Substitutions in a minibinder against a PBP domain-containing protein

A binder for this site, on a PBP domain-containing protein from Alphaproteobacteria, has to cover nonpolar side chains while accommodating the charged and polar groups beside them. Burying hydrocarbon is generally favorable, but taking water from a polar group is costly unless it finds a new partner.

Target: MRRLAFPYLLAVLVTWVSIGAPAHAEERLLIIANPAVPVAEMDVNELNRIFMLKRQVWPDGSPVVPVNREASSEERKRFSEKVLGRSMRSLAKYWNQMQFKGFMPPVVQESDEAVTAFVRHVEGAIGYVVAEHPPEGVQVLGEIQ

Starting binder, 76 residues: MSEESRRNIREALRDLEEDDGEDWRELNRRLERARRERGGGSMSIEALAVLDYAIAYYRWGRKREAKRALRRLLAA

This is the structural model for those sequences.
Amino acid sequence: MRRLAFPYLLAVLVTWVSIGAPAHAEERLLIIANPAVPVAEMDVNELNRIFMLKRQVWPDGSPVVPVNREASSEERKRFSEKVLGRSMRSLAKYWNQMQFKGFMPPVVQESDEAVTAFVRHVEGAIGYVVAEHPPEGVQVLGEIQ
Amino acid sequence: MSEESRRNIREALRDLEEDDGEDWRELNRRLERARRERGGGSMSIEALAVLDYAIAYYRWGRKREAKRALRRLLAA
Repeated sequence: MRRLAFPYLLAVLVTWVSIGAPAHAEERLLIIANPAVPVAEMDVNELNRIFMLKRQVWPDGSPVVPVNREASSEERKRFSEKVLGRSMRSLAKYWNQMQFKGFMPPVVQESDEAVTAFVRHVEGAIGYVVAEHPPEGVQVLGEIQ
Repeated sequence: MSEESRRNIREALRDLEEDDGEDWRELNRRLERARRERGGGSMSIEALAVLDYAIAYYRWGRKREAKRALRRLLAA
């Protein structure tokens, strides 16, 4: 029963790699927005301006409401590096400065489901989630590789 | 949305509407207590997300946006 006896943690290299290694998934990071947001597409430069609070209103004058994943998430790390071009430490310093100036940091949601629910129900909301297919009740403005 | 979640959101909205310029810290303590007492497991993910938004925006002096979000959730 050695091939069926799984308590051999030290004896099954392939099984250990398959079970214990969080596979590096090149999953699609989708940019989602509330359906009332009046743009159809968004590039990386515009996302940078939005999430750094350099653009705070949509073209129709409604407020931009950016939502982040929590700092420990892979989604937050990927977005910060690929879109913002910054480390999490650099961003923490930036947000301390912005809060001192009276600017509210992006709201944090702690799952892709919570981000999706937030974006679905809050006008002006924009966020990012890992998904193979567009979530219901939101529009997709693009994706990050 | 369950009737319990609706009631919790109505109570949160009432709390925000009754704050006539009191210290936001006191209002925040009331809202956080209300959230804890509701026991997050009985509220939908949608209701919790909108409530978290409303509390955050209220803390930053954006009372209109907070109230609007709660009202829209109740109307859905």

All structures here are predicted, and the binding outcomes are computed from them rather than measured. Each variant makes substitutions in the template, the best binder so far.

The I45P, W60L variant is predicted to engage the target less strongly than the starting template. In the template, I45 rests on target E113 and A114, and W60 covers target Q99 and the G102 to P105 loop. The variant cannot be placed reliably, and neither substitution can be blamed alone.

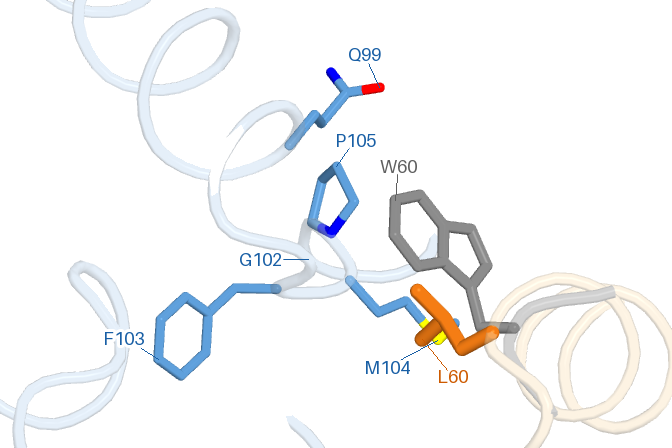
W60L with target Q99 and G102 to P105, the variant overlaid on the earlier pose (old side chain gray, new orange, target blue). Here and below, any dashes link polar atoms that lie close in one sampled model; only those that persist from model to model count as bonds in the text.

Relative to the template, E46D with L73E makes a poorer predicted binder. Beforehand, E46 touches target A117 and H121 and forms a salt bridge with target R120, while L73 has no steady target contact. No dependable pose emerges, leaving the cause open.

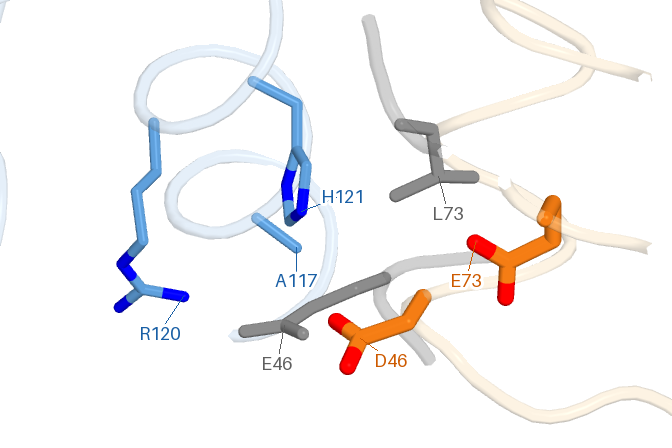
E46D and L73E with target A117, R120 and H121.

Introduced alone, Y53F improves predicted affinity and is carried forward. Both rings, on binder helix 3, lie against target V65, F118 and V122. Shedding a hydroxyl beside these nonpolar residues may help in this background, though the unchanged contacts do not establish that.

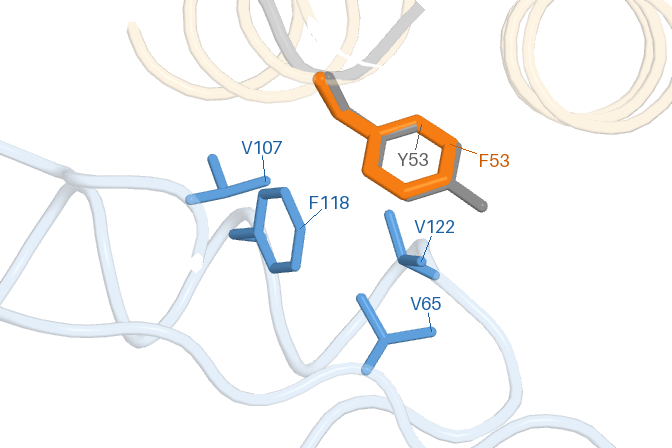
Y53F with target V65, V107, F118 and V122.

The Y57A variant looks like a far better binder in the model and becomes the template. Tyrosine contacts target V65, M104 and V107, whereas alanine only grazes M104. Binder R62 now reaches target M104, binder R72 trades target E123 for a hydrogen bond to the target H121 backbone, and binder E46 leaves target A117. Removing bulk plausibly lets the helix settle more comfortably.

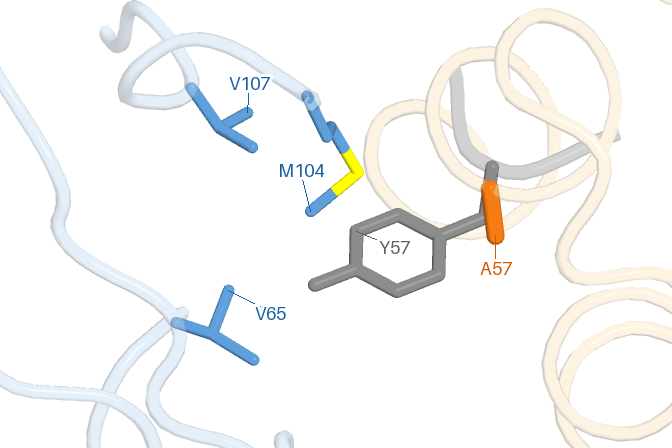
Y57A with target V65, M104 and V107.

For A49M, F53L and R62M together, the computed consequence for complex formation is a large loss. Template A49 sits against target A117 and F118, F53 against the neighboring nonpolar patch, and loop residue R62 against target M104. All three change shape or charge at once, and with no trustworthy pose their effects cannot be separated.

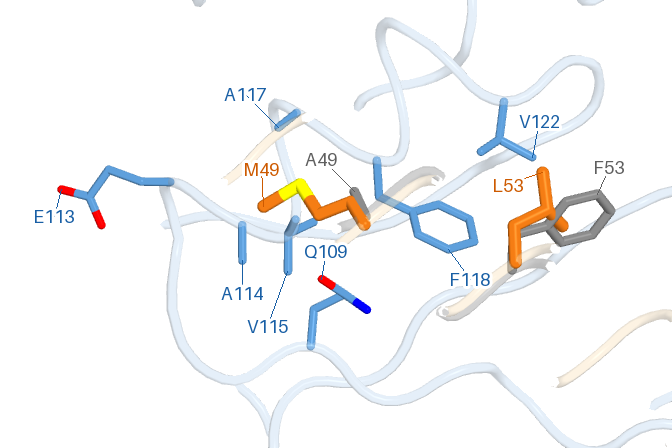
F53L and A49M overlaid on the earlier pose, near target A114, A117, F118 and V122.

As for W60Q with R62V and R72S, the variant is expected to bind far more loosely. It replaces the ring on the target loop, the arginine beside target M104 and the arginine bonded to target H121. Any of these could matter, and where the binder now sits is uncertain.

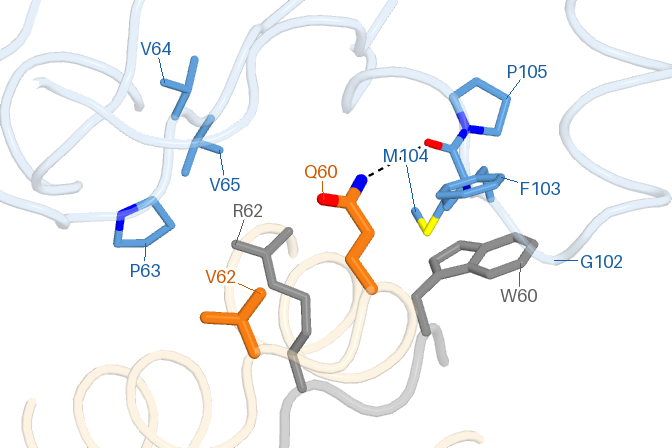
W60Q and R62V with target P63 to V65 and G102 to P105.

The I45D variant engages the target less strongly in the prediction. Isoleucine covers target E113, A114 and A117, while aspartate only brushes target A117 and H121. Binder A49 and W60 also lose contacts. A short, charged side chain probably makes a poor cover for the target's alanines.

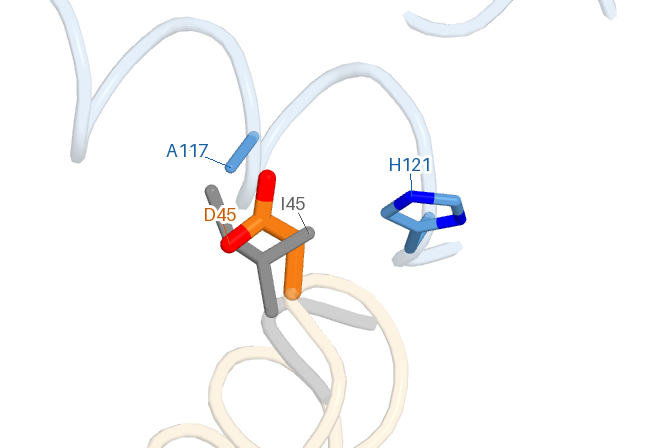
I45D with target A117 and H121, the old binder overlaid on the new pose.

Compared with the template, A57I, W60Y and E65A together make a far poorer predicted binder. Template A57 and E65 only skim target M104 and P63, respectively, while W60 lies along the target loop. Renewed crowding at position 57 is possible, but the complex is too uncertain to single out a cause.

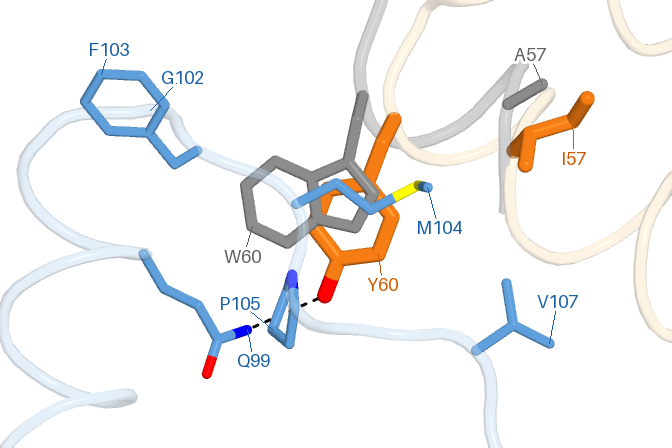
W60Y and A57I with target Q99, G102 to P105 and V107.

Introduced together, A57V and R72M severely compromise predicted affinity. Valine adds a branch where alanine just reaches target M104, and methionine cannot supply arginine's hydrogen bond to the target H121 backbone. Either could contribute, and the model finds no convincing placement.

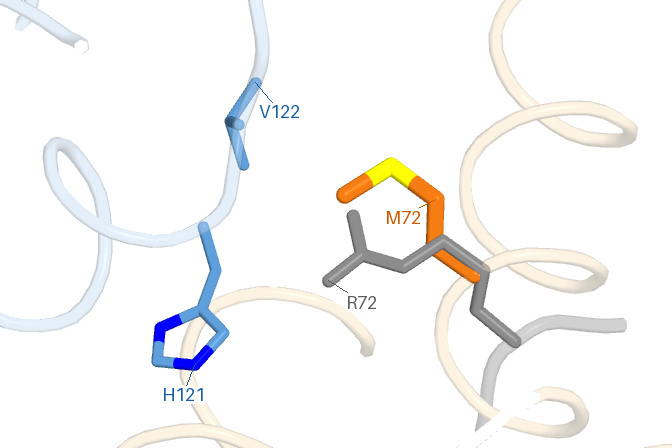
R72M with target H121 and V122.

The I45H variant looks like a far worse binder in the model. Histidine loses target A114 and keeps only glancing contact with target E113 and A117, while binder W60 loses target F103. As with aspartate, a more polar side chain seems unable to reproduce isoleucine's fit.

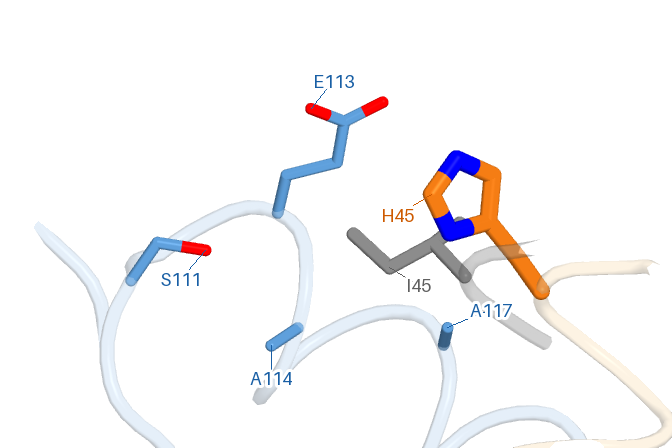
I45H with target S111, E113, A114 and A117.

For V50S, the computed effect on complex formation is a large loss. Valine's light touch on target H121 disappears, and binder A49 loses target A117. These small changes hardly explain so large an effect, although valine may also help hold helix 3 in position.

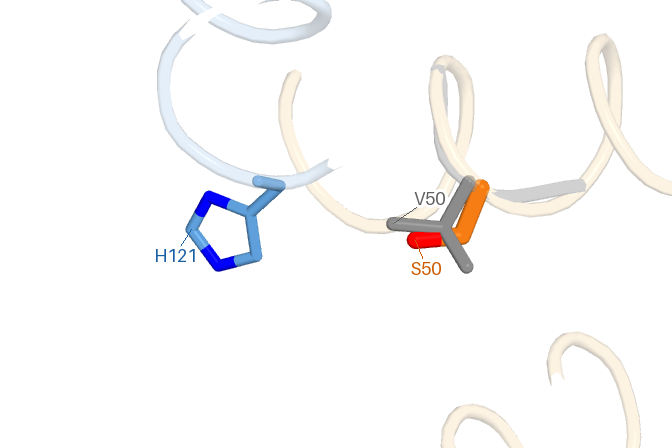
V50S with target H121.

With A49L, the variant is expected to bind far more loosely. Alanine fits against target A117 and F118, whereas leucine meets target A114 instead. Binder F53 gains target V107, but binder I45 loses target E113 and A114, and binder D52 loses its hydrogen bond to target Q109. The larger side chain appears to wedge the helix out of place.

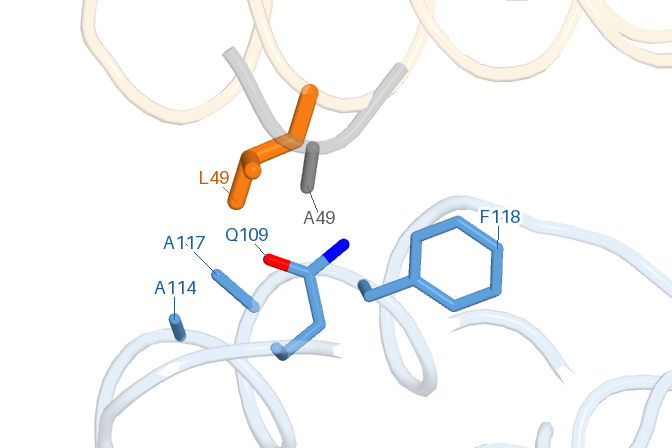
A49L with target Q109, A114, A117 and F118.

The R25E, W60F variant is predicted to engage the target more strongly, and both substitutions are kept. Phenylalanine retains tryptophan's contacts with target Q99 and G102 to P105, so the smaller ring appears sufficient. Position 25, on helix 2, has no steady target contact either way, and binder R72 regains its salt bridge with target E123. Neither substitution can take sole credit.

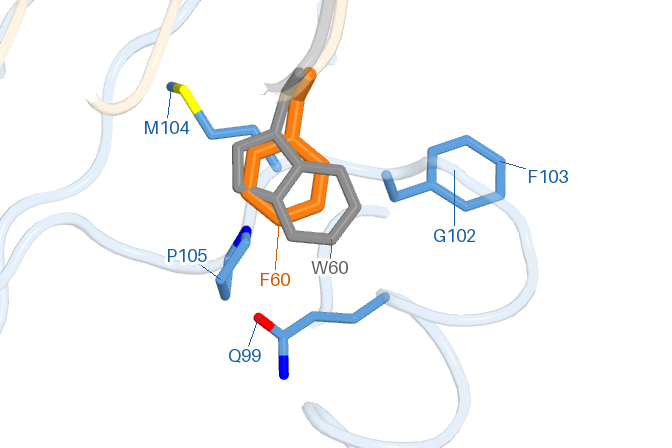
W60F with target Q99 and G102 to P105.

Relative to the template, D15E, W24P and R72K together make a better predicted binder, and all are carried forward. Binder positions 15 and 24 make no steady target contact before or after. On helix 4, lysine keeps the backbone hydrogen bond to target H121 and leans on that residue, but gives up target E123. The contacts do not reveal which change helps.

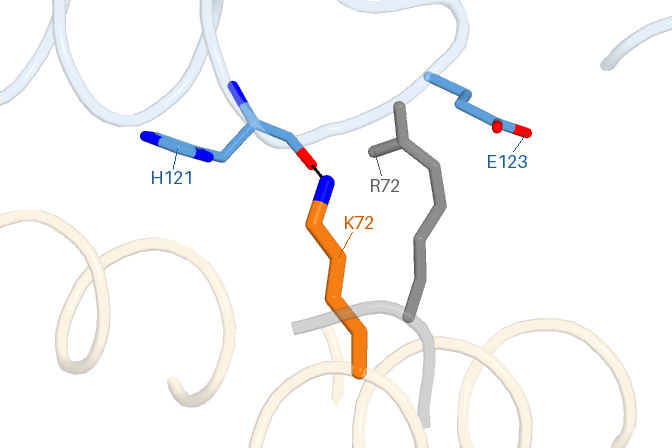
R72K with target H121 and E123.

For E46D with F53Y, the computed consequence is about no difference, so the template stays. Aspartate keeps the salt bridge to target R120 and adds a hydrogen bond to target H121, which binder V50 now contacts more fully. Tyrosine meets the same patch as phenylalanine. Since phenylalanine fares better in the isolated comparison, the new contacts may be offsetting a cost of the hydroxyl.

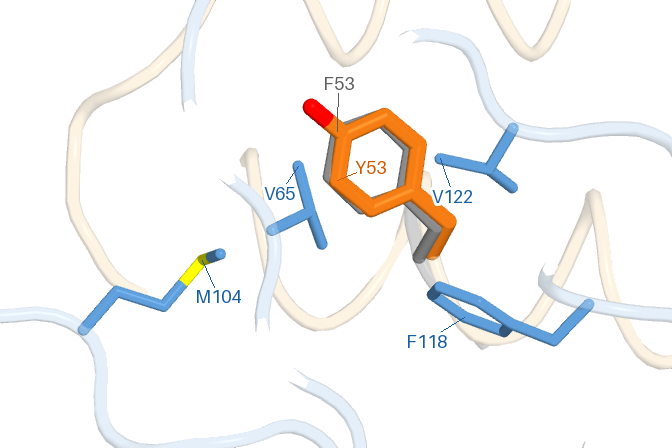
F53Y with target V65, M104, F118 and V122.

As for E18L, the variant is expected to bind more tightly and becomes the template. Neither side chain at this helix 1 position steadily touches the target. Binder K72 exchanges its hydrogen bond to target H121 for contact and a salt bridge with target E123, and binder E46 loses its bridge to target R120. The benefit is presumably indirect, perhaps through the binder's own fold.

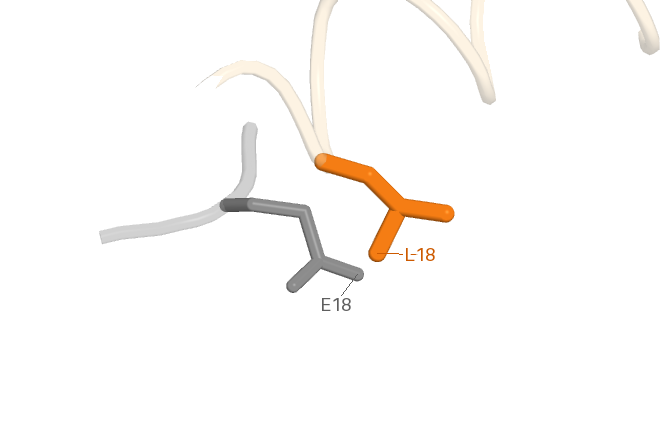
E18L, the old binder overlaid on the new pose, with no target residue close enough to draw.

The V50I variant engages the target less strongly in the prediction. Both side chains rest on target H121, but binder K72 no longer packs against target E123. Alongside the serine result, this suggests that position 50 is sensitive to size as well as polarity.

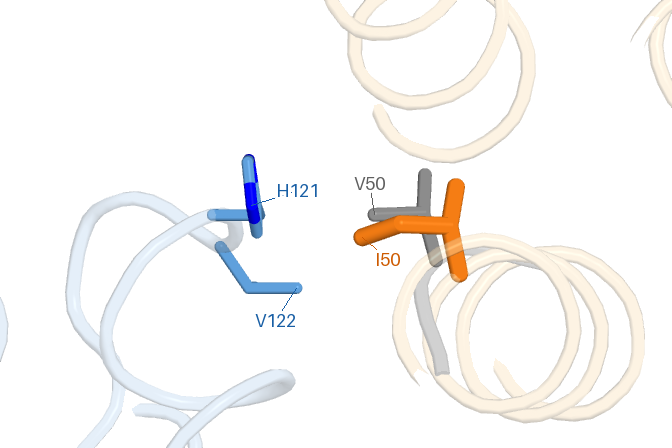
V50I with target H121 and V122.

Relative to the template, F60N makes a poorer predicted binder. Phenylalanine spans target Q99 and G102 to P105, while asparagine keeps only M104. Binder R59 replaces R62 against target M104, and binder E65 loses target P63. A small amide probably cannot cover the loop as a ring does.

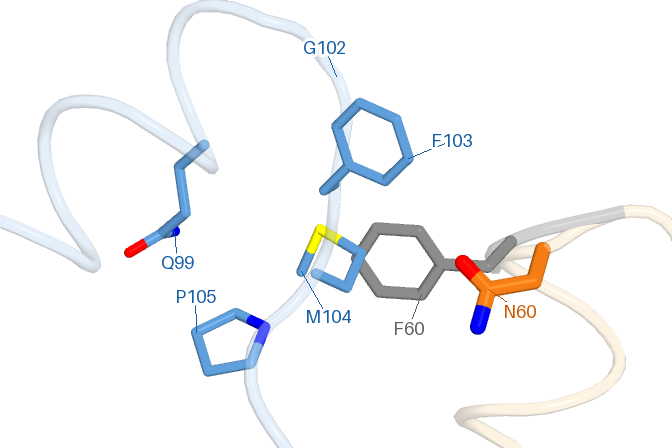
F60N with target Q99 and G102 to P105.

The best design overall carries D15E, E18L, W24P, R25E, Y53F, Y57A, W60F and R72K. It is predicted to bind far better than the start, with a confidently modelled interface.

Final binder: MSEESRRNIREALRELELDDGEDPEELNRRLERARRERGGGSMSIEALAVLDFAIAAYRFGRKREAKRALRKLLAA

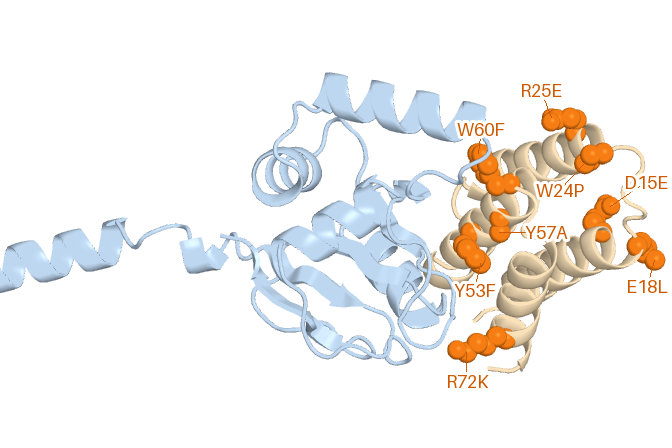
The final complex, target pale blue and binder pale orange, with side chains that differ from the start as orange spheres.

The predictions favor an interface carried by binder helix 3. It has isoleucine at 45 against target E113, A114 and A117, valine at 50 against target H121, and phenylalanine at 53 on target V65, F118 and V122. Position 60 needs a nonpolar aromatic face for the target's G102 to P105 loop, and phenylalanine suffices. Positions 49 and 57 do best as alanine, apparently because the fit leaves little room.

Polar contacts complete the modelled interface: binder D52 hydrogen-bonds to target Q109, and binder R68 and K72 form salt bridges with target E123, though no variant isolates their value. Positions away from the interface also deserve attention, as leucine at 18 shows. The predictions disfavor bulk at 49 or 57, polar replacements at 45, 50 or 60, and even one extra carbon on the valine at 50.